What a nanobody needs to bind an HPt domain from Halieaceae

The surface covered by the binder was almost entirely helical, with a hydrophobic patch beside a run of polar and acidic side chains. It belonged to an HPt domain-containing protein from Halieaceae, and the sequence shown may be just one domain. The binder was a nanobody of 118 residues.

Target: MILGKFRAEIAGDIAALGELAASGDPEPIRALAHRLKGTCSNAQAMPISNVAKLLQTAMAAGDMSQAPGLINALQLERESLEQYLADKGL

Starting nanobody: QVQLQESGGGLVQAGGSLRLSCAASGSTIEFNTVGWYRQAPGKEREFVAAITYDGGTNYADSVKGRFTISRDNAKNTVYLQMNSLKPEDTAVYYCAVIAGYGNRAAYWGQGTQVTVSS

Folding the sequences together gives this model.
């Protein structure tokens, strides 16, 4: 189903963000966060999209110190979406 | 992942004040909504207050004007200042990290007892 592909895509994107954070280069993180923000906004997944926007902004400023906390917040919101969908039988 | 520890509870006379602290470890809570809930004996756990990542606050009607939630991101801590305490405020107070989907508490602290004597 389309929802299943969306869920797998955001899980993969967040995992990729975690890997990119180890490199110390903010630009690949900024770019992926920008795409994640757009993907989630288009799907009406606004809690995830809002955190992705914060990550994009922090990486655009070159502030790598915020990356671990913001990526953890993305994972929390993704887990929350999964629990919400599970509670709805999806 | 994140661990929450409440402190600052105790016994206080009606009209008194207490300040609760919710200290987080294992991960920053700077980018999360954090809330306080309470549970009196034999009652369901109920919402008290929440503070968003950007400083927005929300309060249960029963505590508006008496309680103030705040955060200190440098200390990775959220506070609940409780003034004009009443016996009905007696409960175990819990802090929680709240996720946006359904406003669900994702992580809970162990709780701190507040007892307000008349």
């Amino acid at each position: 189903m389309i929802l299943g592909k969306f869920r797998a895509e955001i899980a993969g994107d967040i995992a990729a963000l975690g890997e990119l954070a180890a490199s110390g280069d903010p630009e690949p993180i900024r770019a992926l966060a920008h795409r994640l923000k757009g993907t989630c906004s288009n799907a009406q997944a606004m809690p995830i999209s809002n955190v992705a926007k914060l990550l994009q902004t922090a990486m655009a400023a070159g502030d790598m110190s915020q990356a671990p906390g913001l990526i953890n917040a993305l994972q929390l919101e993704r887990e929350s979406l999964e629990q919400y969908l599970a509670d709805k039988g999806l | 992942q994140v661990q929450l520890q409440e402190s600052g509870g105790g016994l206080v006379q009606a009209g008194g004040s207490l300040r609760l602290s919710c200290a987080a470890s294992g991960s920053t809570i700077e980018f999360n909504t954090v809330g306080w809930y309470r549970q009196a004996p034999g009652k369901e756990r109920e919402f008290v207050a929440a503070i968003t990542y950007d400083g927005g606050t929300n309060y249960a009607d029963s505590v508006k004007g008496r309680f103030t939630i705040s955060r200190d991101n440098a200390k990775n801590t959220v506070y609940l200042q409780m003034n004009s305490l009443k016996p009905e405020d007696t409960a175990v107070y819990y802090c929680a990290v709240i996720a946006g989907y359904g406003n669900r508490a994702a992580y809970w602290g162990q709780g701190t007892q507040v007892t307000v004597s008349s």

All structures were predictions, and computation, not experiment, decided whether a mutant bound more strongly, more weakly or as before. Residues are numbered sequentially along each chain, not by an antibody scheme.

At the start, the binder's CDR1 loop placed Phe31 on the target's Gln66, Gly69 and Leu70, and hydrogen-bonded through Ser27 to the target's Asn72. In CDR2, Tyr53 rested on the target's Leu54. CDR3 supplied Gly100, Tyr101, Arg104 and Tyr107, which met the target around Pro47 and from Leu76 to Asp87. Each mutant was built on, and compared with, the best design so far, called the template. Edited residues are always the binder's.

1. The first mutant had leucine in place of both Ala99 and Tyr101. Ala99 had grazed the target's Leu76, Glu77 and Ser80. Tyr101 had filled a pocket formed by the target's Ala45, Pro47, Ile48, Glu77, Ser80, Leu81 and Tyr84, with a hydrogen bond to the Ile48 backbone. Computed binding went down, and the template stayed. Leu99 pressed closer to its neighbors, but Leu101 reached only Pro47. An underfilled pocket was a plausible cause, though the edits were not separated.

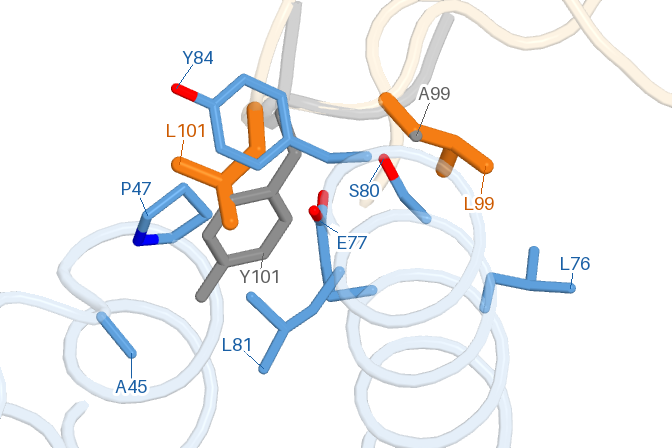
Leucines in place of Ala99 and Tyr101 near target Pro47, Leu76 and Tyr84, with old side chains gray, new ones orange and target residues blue. The close-ups each come from a single predicted structure, whose polar contacts are dashed; a bond that most other predictions lack is treated as absent in the text.

2. Next came leucine in place of Ala106, a CDR3 residue that only brushed the target's Leu76. Computed binding held about level, so the template was unchanged. Leu106 lay against the target's Leu76 and Ser80, while the binder's Arg104 reached the target's Gln83 and its Tyr107 hydrogen-bonded to Glu79. The added contacts apparently counted for little.

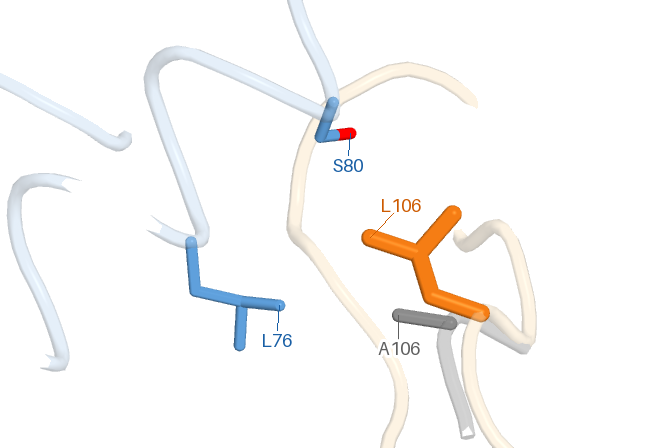
Leucine in place of Ala106, with target Leu76 and Ser80.

3. Leucine in place of Ala106, beside the target's Leu76, was now paired with phenylalanine in place of Tyr101, the residue in the pocket. Computed binding went up, and both edits entered the template. Phe101 kept the tyrosine's packing partners, lost the bond to Ile48 and gained a backbone hydrogen bond to the target's Ser80. Leu106 packed as in mutant 2, where it had made little difference, so phenylalanine probably supplied the gain. A plain aromatic ring seemed to suit this largely hydrophobic pocket.

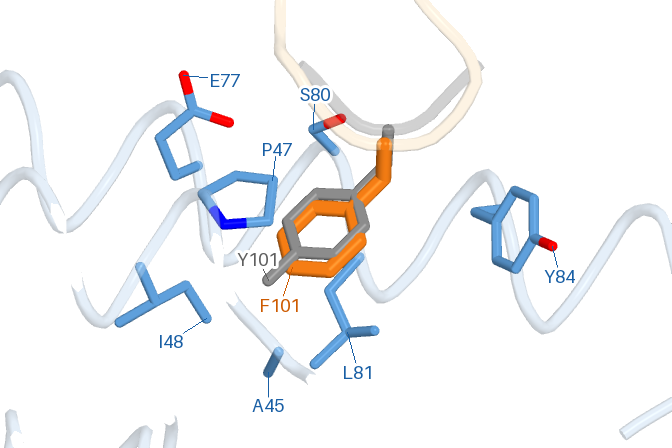
Phenylalanine in place of Tyr101, among target Pro47, Ile48, Leu81 and Tyr84.

4. This mutant carried lysine in place of Ala99 and serine in place of Gly100. The alanine had lain lightly against the target's Leu76, Glu77 and Ser80, and the glycine's backbone had bonded to Glu77. Computed binding went down sharply, and both edits were dropped. No reliable complex was predicted. A long, charged lysine may have been hard to accommodate, but serine's share could not be judged.

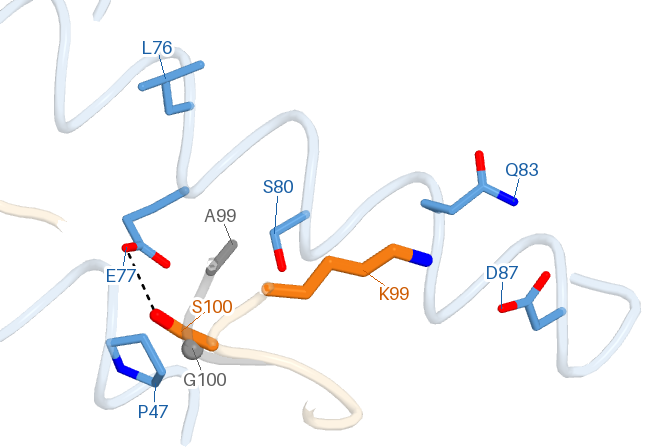
Lysine in place of Ala99 and serine in place of Gly100, near target Leu76, Glu77 and Ser80.

5. Isoleucine in place of Tyr53 removed the ring resting on the target's Leu54, and tyrosine in place of Ala99 added bulk beside the target's Leu76, Glu77 and Ser80. Computed binding went far down, leaving the template as it was. The model could not place the binder with confidence. Either the lost ring or crowding at position 99 might have been responsible.

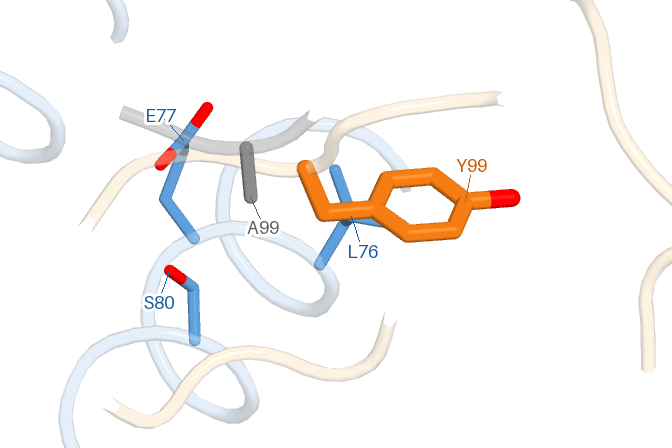
Tyrosine in place of Ala99, overlaid on the template's pose, with target Leu76, Glu77 and Ser80.

6. Here the edits were histidine in place of Phe31, which covered the target's Gln66, Gly69 and Leu70, and glutamine in place of Arg104, which formed a salt bridge with the target's Asp87. Computed binding went down steeply, and neither was kept. The binding geometry was too uncertain to read. Histidine is more polar than phenylalanine and glutamine has no charge, so a hydrophobic contact and an ion pair may have suffered together.

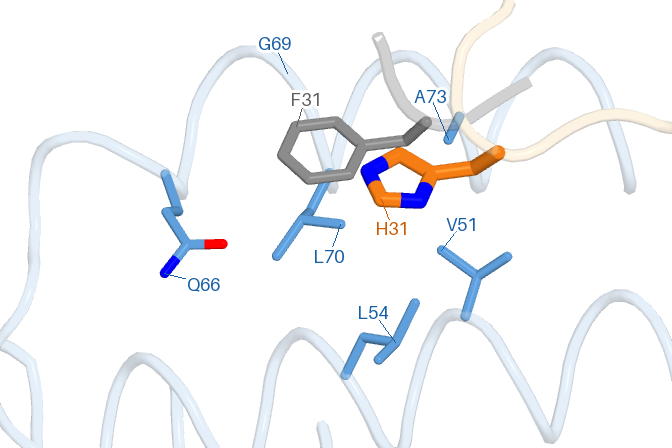
Histidine in place of Phe31, near target Gln66, Gly69 and Leu70.

7. A single edit put alanine in place of Gly100, whose backbone bonded to the target's Glu77. Computed binding went up, making this mutant the template. Ala100 kept the bond and added contact with the target's Pro47. The neighboring Phe101 lost its packing against the target's Ala45, Ile48 and Glu77 but gained a backbone bond to Glu77, and Arg104 met the target's Ser80. The methyl group probably helped by covering the proline, and perhaps by stiffening the loop.

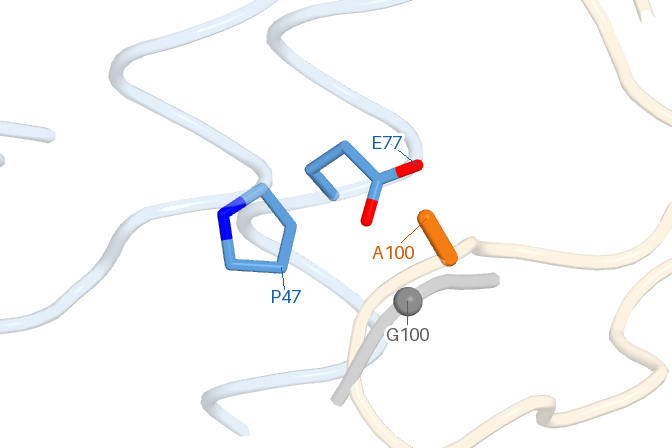
Alanine in place of Gly100, with target Pro47 and Glu77.

8. Tryptophan was tried in place of Phe101, which now lay against the target's Pro47, Ser80, Leu81 and Tyr84. Computed binding went down, so phenylalanine remained. Trp101 preserved the backbone bonds to Glu77 and Ser80 and reached Ala45, but lost Tyr84. The larger ring system presumably matched the pocket's shape less well.

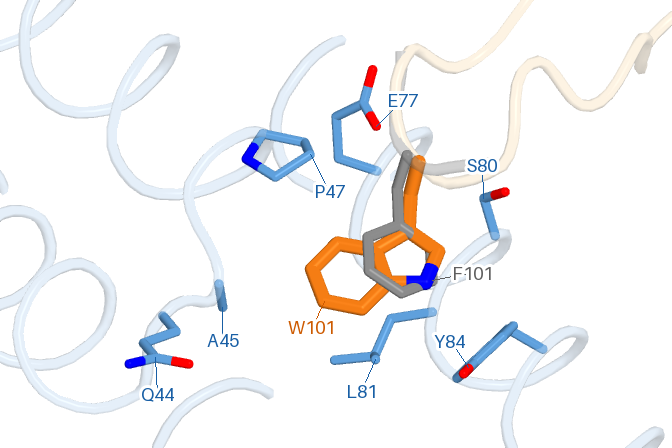
Tryptophan in place of Phe101, among target Ala45, Pro47, Leu81 and Tyr84.

9. Threonine in place of Ala99, by now in contact with the target's Leu76, was combined with tyrosine in place of Phe101 in the pocket. Computed binding went down by a wide margin, and the template stood. No trustworthy pose emerged. Tyrosine had occupied the pocket at the start, which cast some suspicion on the branched threonine, although the surrounding loop had since changed.

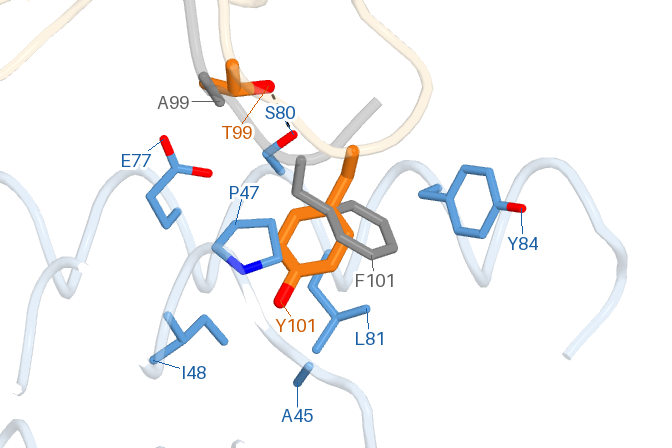
Threonine in place of Ala99 and tyrosine in place of Phe101, near target Pro47, Glu77 and Tyr84.

10. Glycine in place of Ala99 removed the methyl group on the target's Leu76. It came with asparagine in place of Ala100, which touched the target's Pro47 and bonded through its backbone to Glu77. Computed binding went up, and the pair was carried forward. Gly99 made only glancing contacts. Asn100 lay against Pro47 and Glu77, with backbone bonds to Glu77 and Ser80 and a side-chain bond to Glu77. Phe101 regained its packing on Ala45, Ile48 and Glu77 while losing its backbone bond to Glu77. The amide suited an acidic neighbor and glycine may have given the loop room, but neither edit could be credited alone.

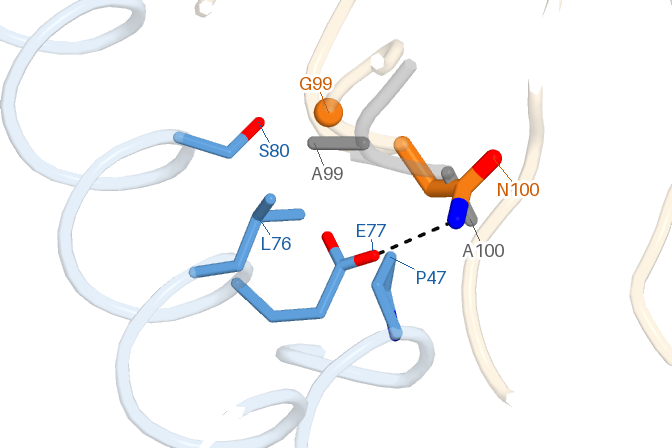
Glycine in place of Ala99 and asparagine in place of Ala100, with target Pro47, Leu76, Glu77 and Ser80.

11. The only edit here was tyrosine in place of Phe101, whose ring spanned the target pocket from Ala45 to Tyr84. Computed binding went down, and the edit was discarded. Tyr101 retained all the phenylalanine's contacts and added hydrogen bonds to the backbone of the target's Ala45 and Ile48, so the contacts did not explain the loss. Possibly those bonds failed to repay the cost of taking a hydroxyl out of water.

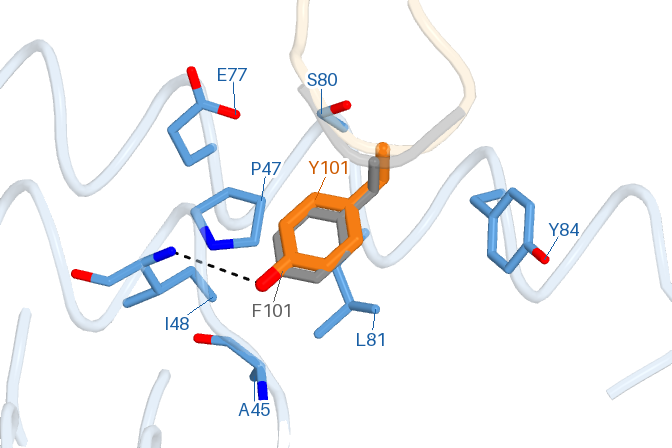
Tyrosine in place of Phe101, among target Ala45, Ile48, Leu81 and Tyr84.

12. Asparagine in place of Phe101 put a small amide where the ring had filled that same pocket. Again computed binding went down, and the template was retained. Asn101 hydrogen-bonded to the target's Ser80 and to the Glu77 backbone, but no longer packed against Ala45, Ile48 or Glu77. Polar bonds were apparently a poor exchange for hydrophobic coverage.

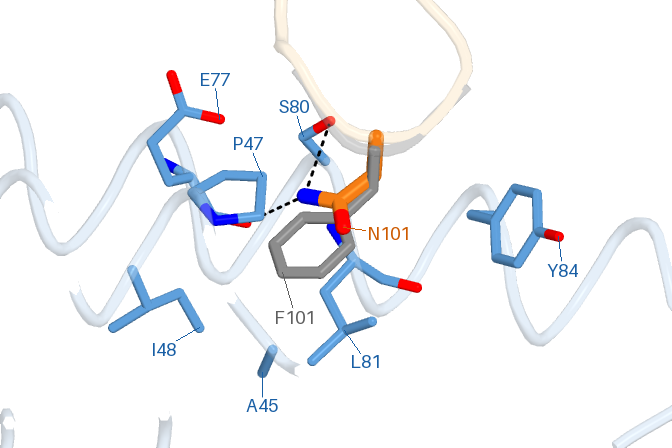
Asparagine in place of Phe101, among target Pro47, Glu77, Ser80 and Tyr84.

13. In CDR1, isoleucine went in place of Phe31, the ring lying over the target's Gln66, Gly69 and Leu70. Computed binding went down heavily, and the template kept Phe31. Ile31 held on to Leu70 but traded the other partners for the target's Val51 and Ala73, and the binder's Val97 came off the target's Leu76. Glycine leaves a flat spot on a helix, which a ring probably covered better than a branched chain.

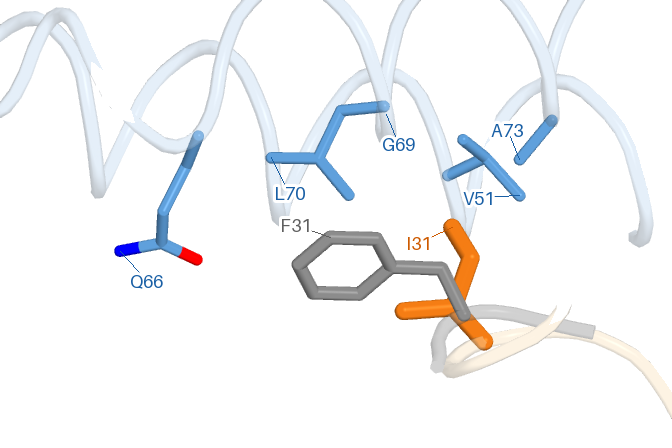
Isoleucine in place of Phe31, with target Val51, Gln66, Gly69, Leu70 and Ala73.

14. Tyrosine was put in place of both Phe31, on the target's Gln66, Gly69 and Leu70, and Phe101, in the pocket. Computed binding went a long way down, and neither edit was adopted. Tyr101 behaved as in mutant 11, while Tyr31 exchanged packing on Gln66 for a hydrogen bond to it. The loss exceeded that from Tyr101 alone, suggesting that a hydroxyl was unwelcome at position 31 too.

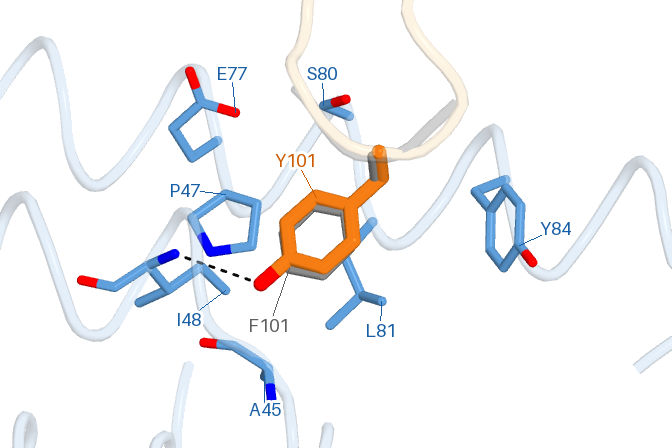
Tyrosine in place of Phe101, with target Ala45, Pro47, Ile48 and Tyr84.

15. Phenylalanine in place of Asn32 enlarged a CDR1 residue that had just skimmed the target's Ala73 and Leu76. Computed binding went down greatly, so asparagine stayed. Phe32 packed against the target's Ala73, Leu76 and Glu77, but the binder's Phe31, Tyr53 and Val97 lost the target's Gln66, Leu54 and Leu76, respectively. The new ring seemed to wedge the binder out of its earlier fit.

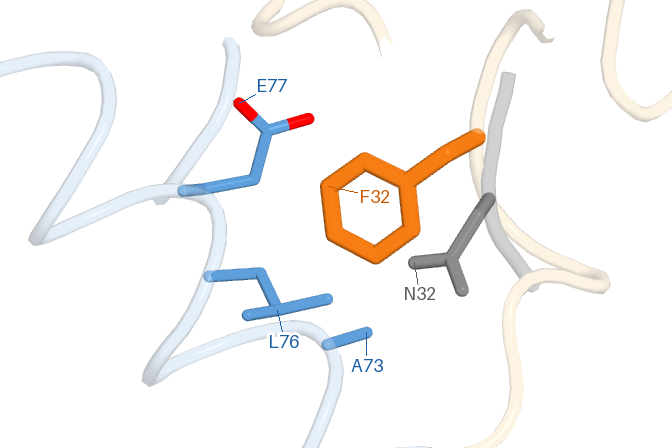
Phenylalanine in place of Asn32, with target Ala73, Leu76 and Glu77.

16. This mutant had glutamate in place of Tyr53 and alanine in place of Val97, residues that lay on the target's Leu54 and Leu76, respectively. Computed binding went down drastically, and the template was left alone. The prediction gave no dependable arrangement of the chains. A charge beside one leucine and a shortened side chain beside the other could each have been costly.

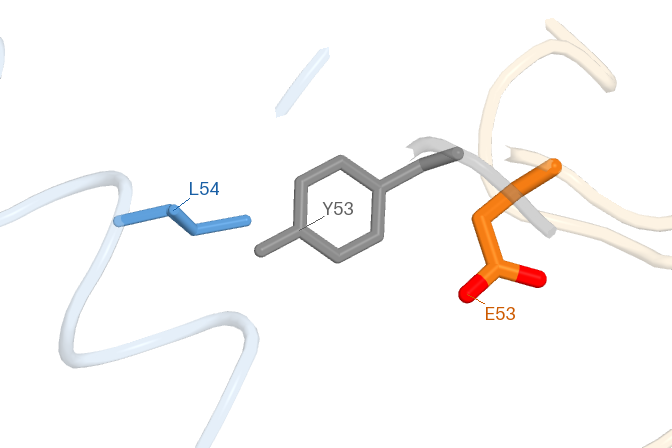
Glutamate in place of Tyr53, with target Leu54.

The best design was mutant 10, with glycine in place of Ala99, asparagine in place of Gly100, phenylalanine in place of Tyr101 and leucine in place of Ala106. Its computed binding was far above that of the start, and its interface was predicted with confidence.

Final nanobody: QVQLQESGGGLVQAGGSLRLSCAASGSTIEFNTVGWYRQAPGKEREFVAAITYDGGTNYADSVKGRFTISRDNAKNTVYLQMNSLKPEDTAVYYCAVIGNFGNRALYWGQGTQVTVSS

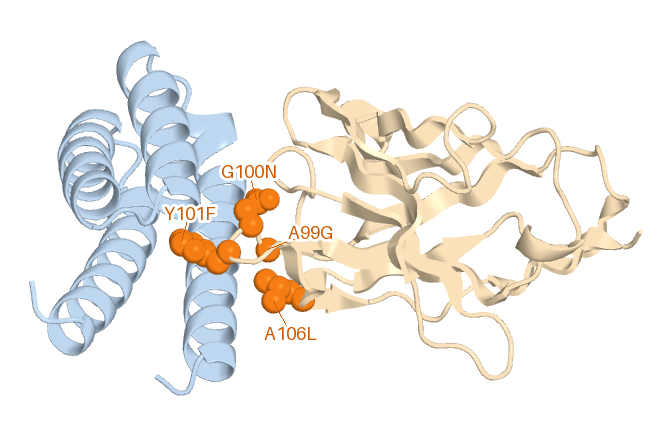
The whole final complex, with the target pale blue, the binder pale orange and side chains that differ from the start as orange spheres.

The predictions favored phenylalanine at two binder positions: 101, in the target pocket lined by Pro47, Ile48, Leu81 and Tyr84, and 31, over the target's Gly69 and Leu70. The substitutes tried at these sites, whether aliphatic, polar or larger rings, fared worse even when they added hydrogen bonds. Beside the target's Pro47 and Glu77, alanine at 100 was preferred to glycine, and asparagine at 100 with glycine at 99 did better still.

The favored design also kept Tyr53 on the target's Leu54, Arg104 paired with its Asp87, and Val97, Leu106 and Tyr107 around its Leu76, with Tyr107 bonded to Glu79. Of these, only Leu106 was tested alone, and it was about neutral. The predictions argued against a bulky ring at binder position 32 and, more tentatively because other edits always came along, against anything larger than alanine at 99.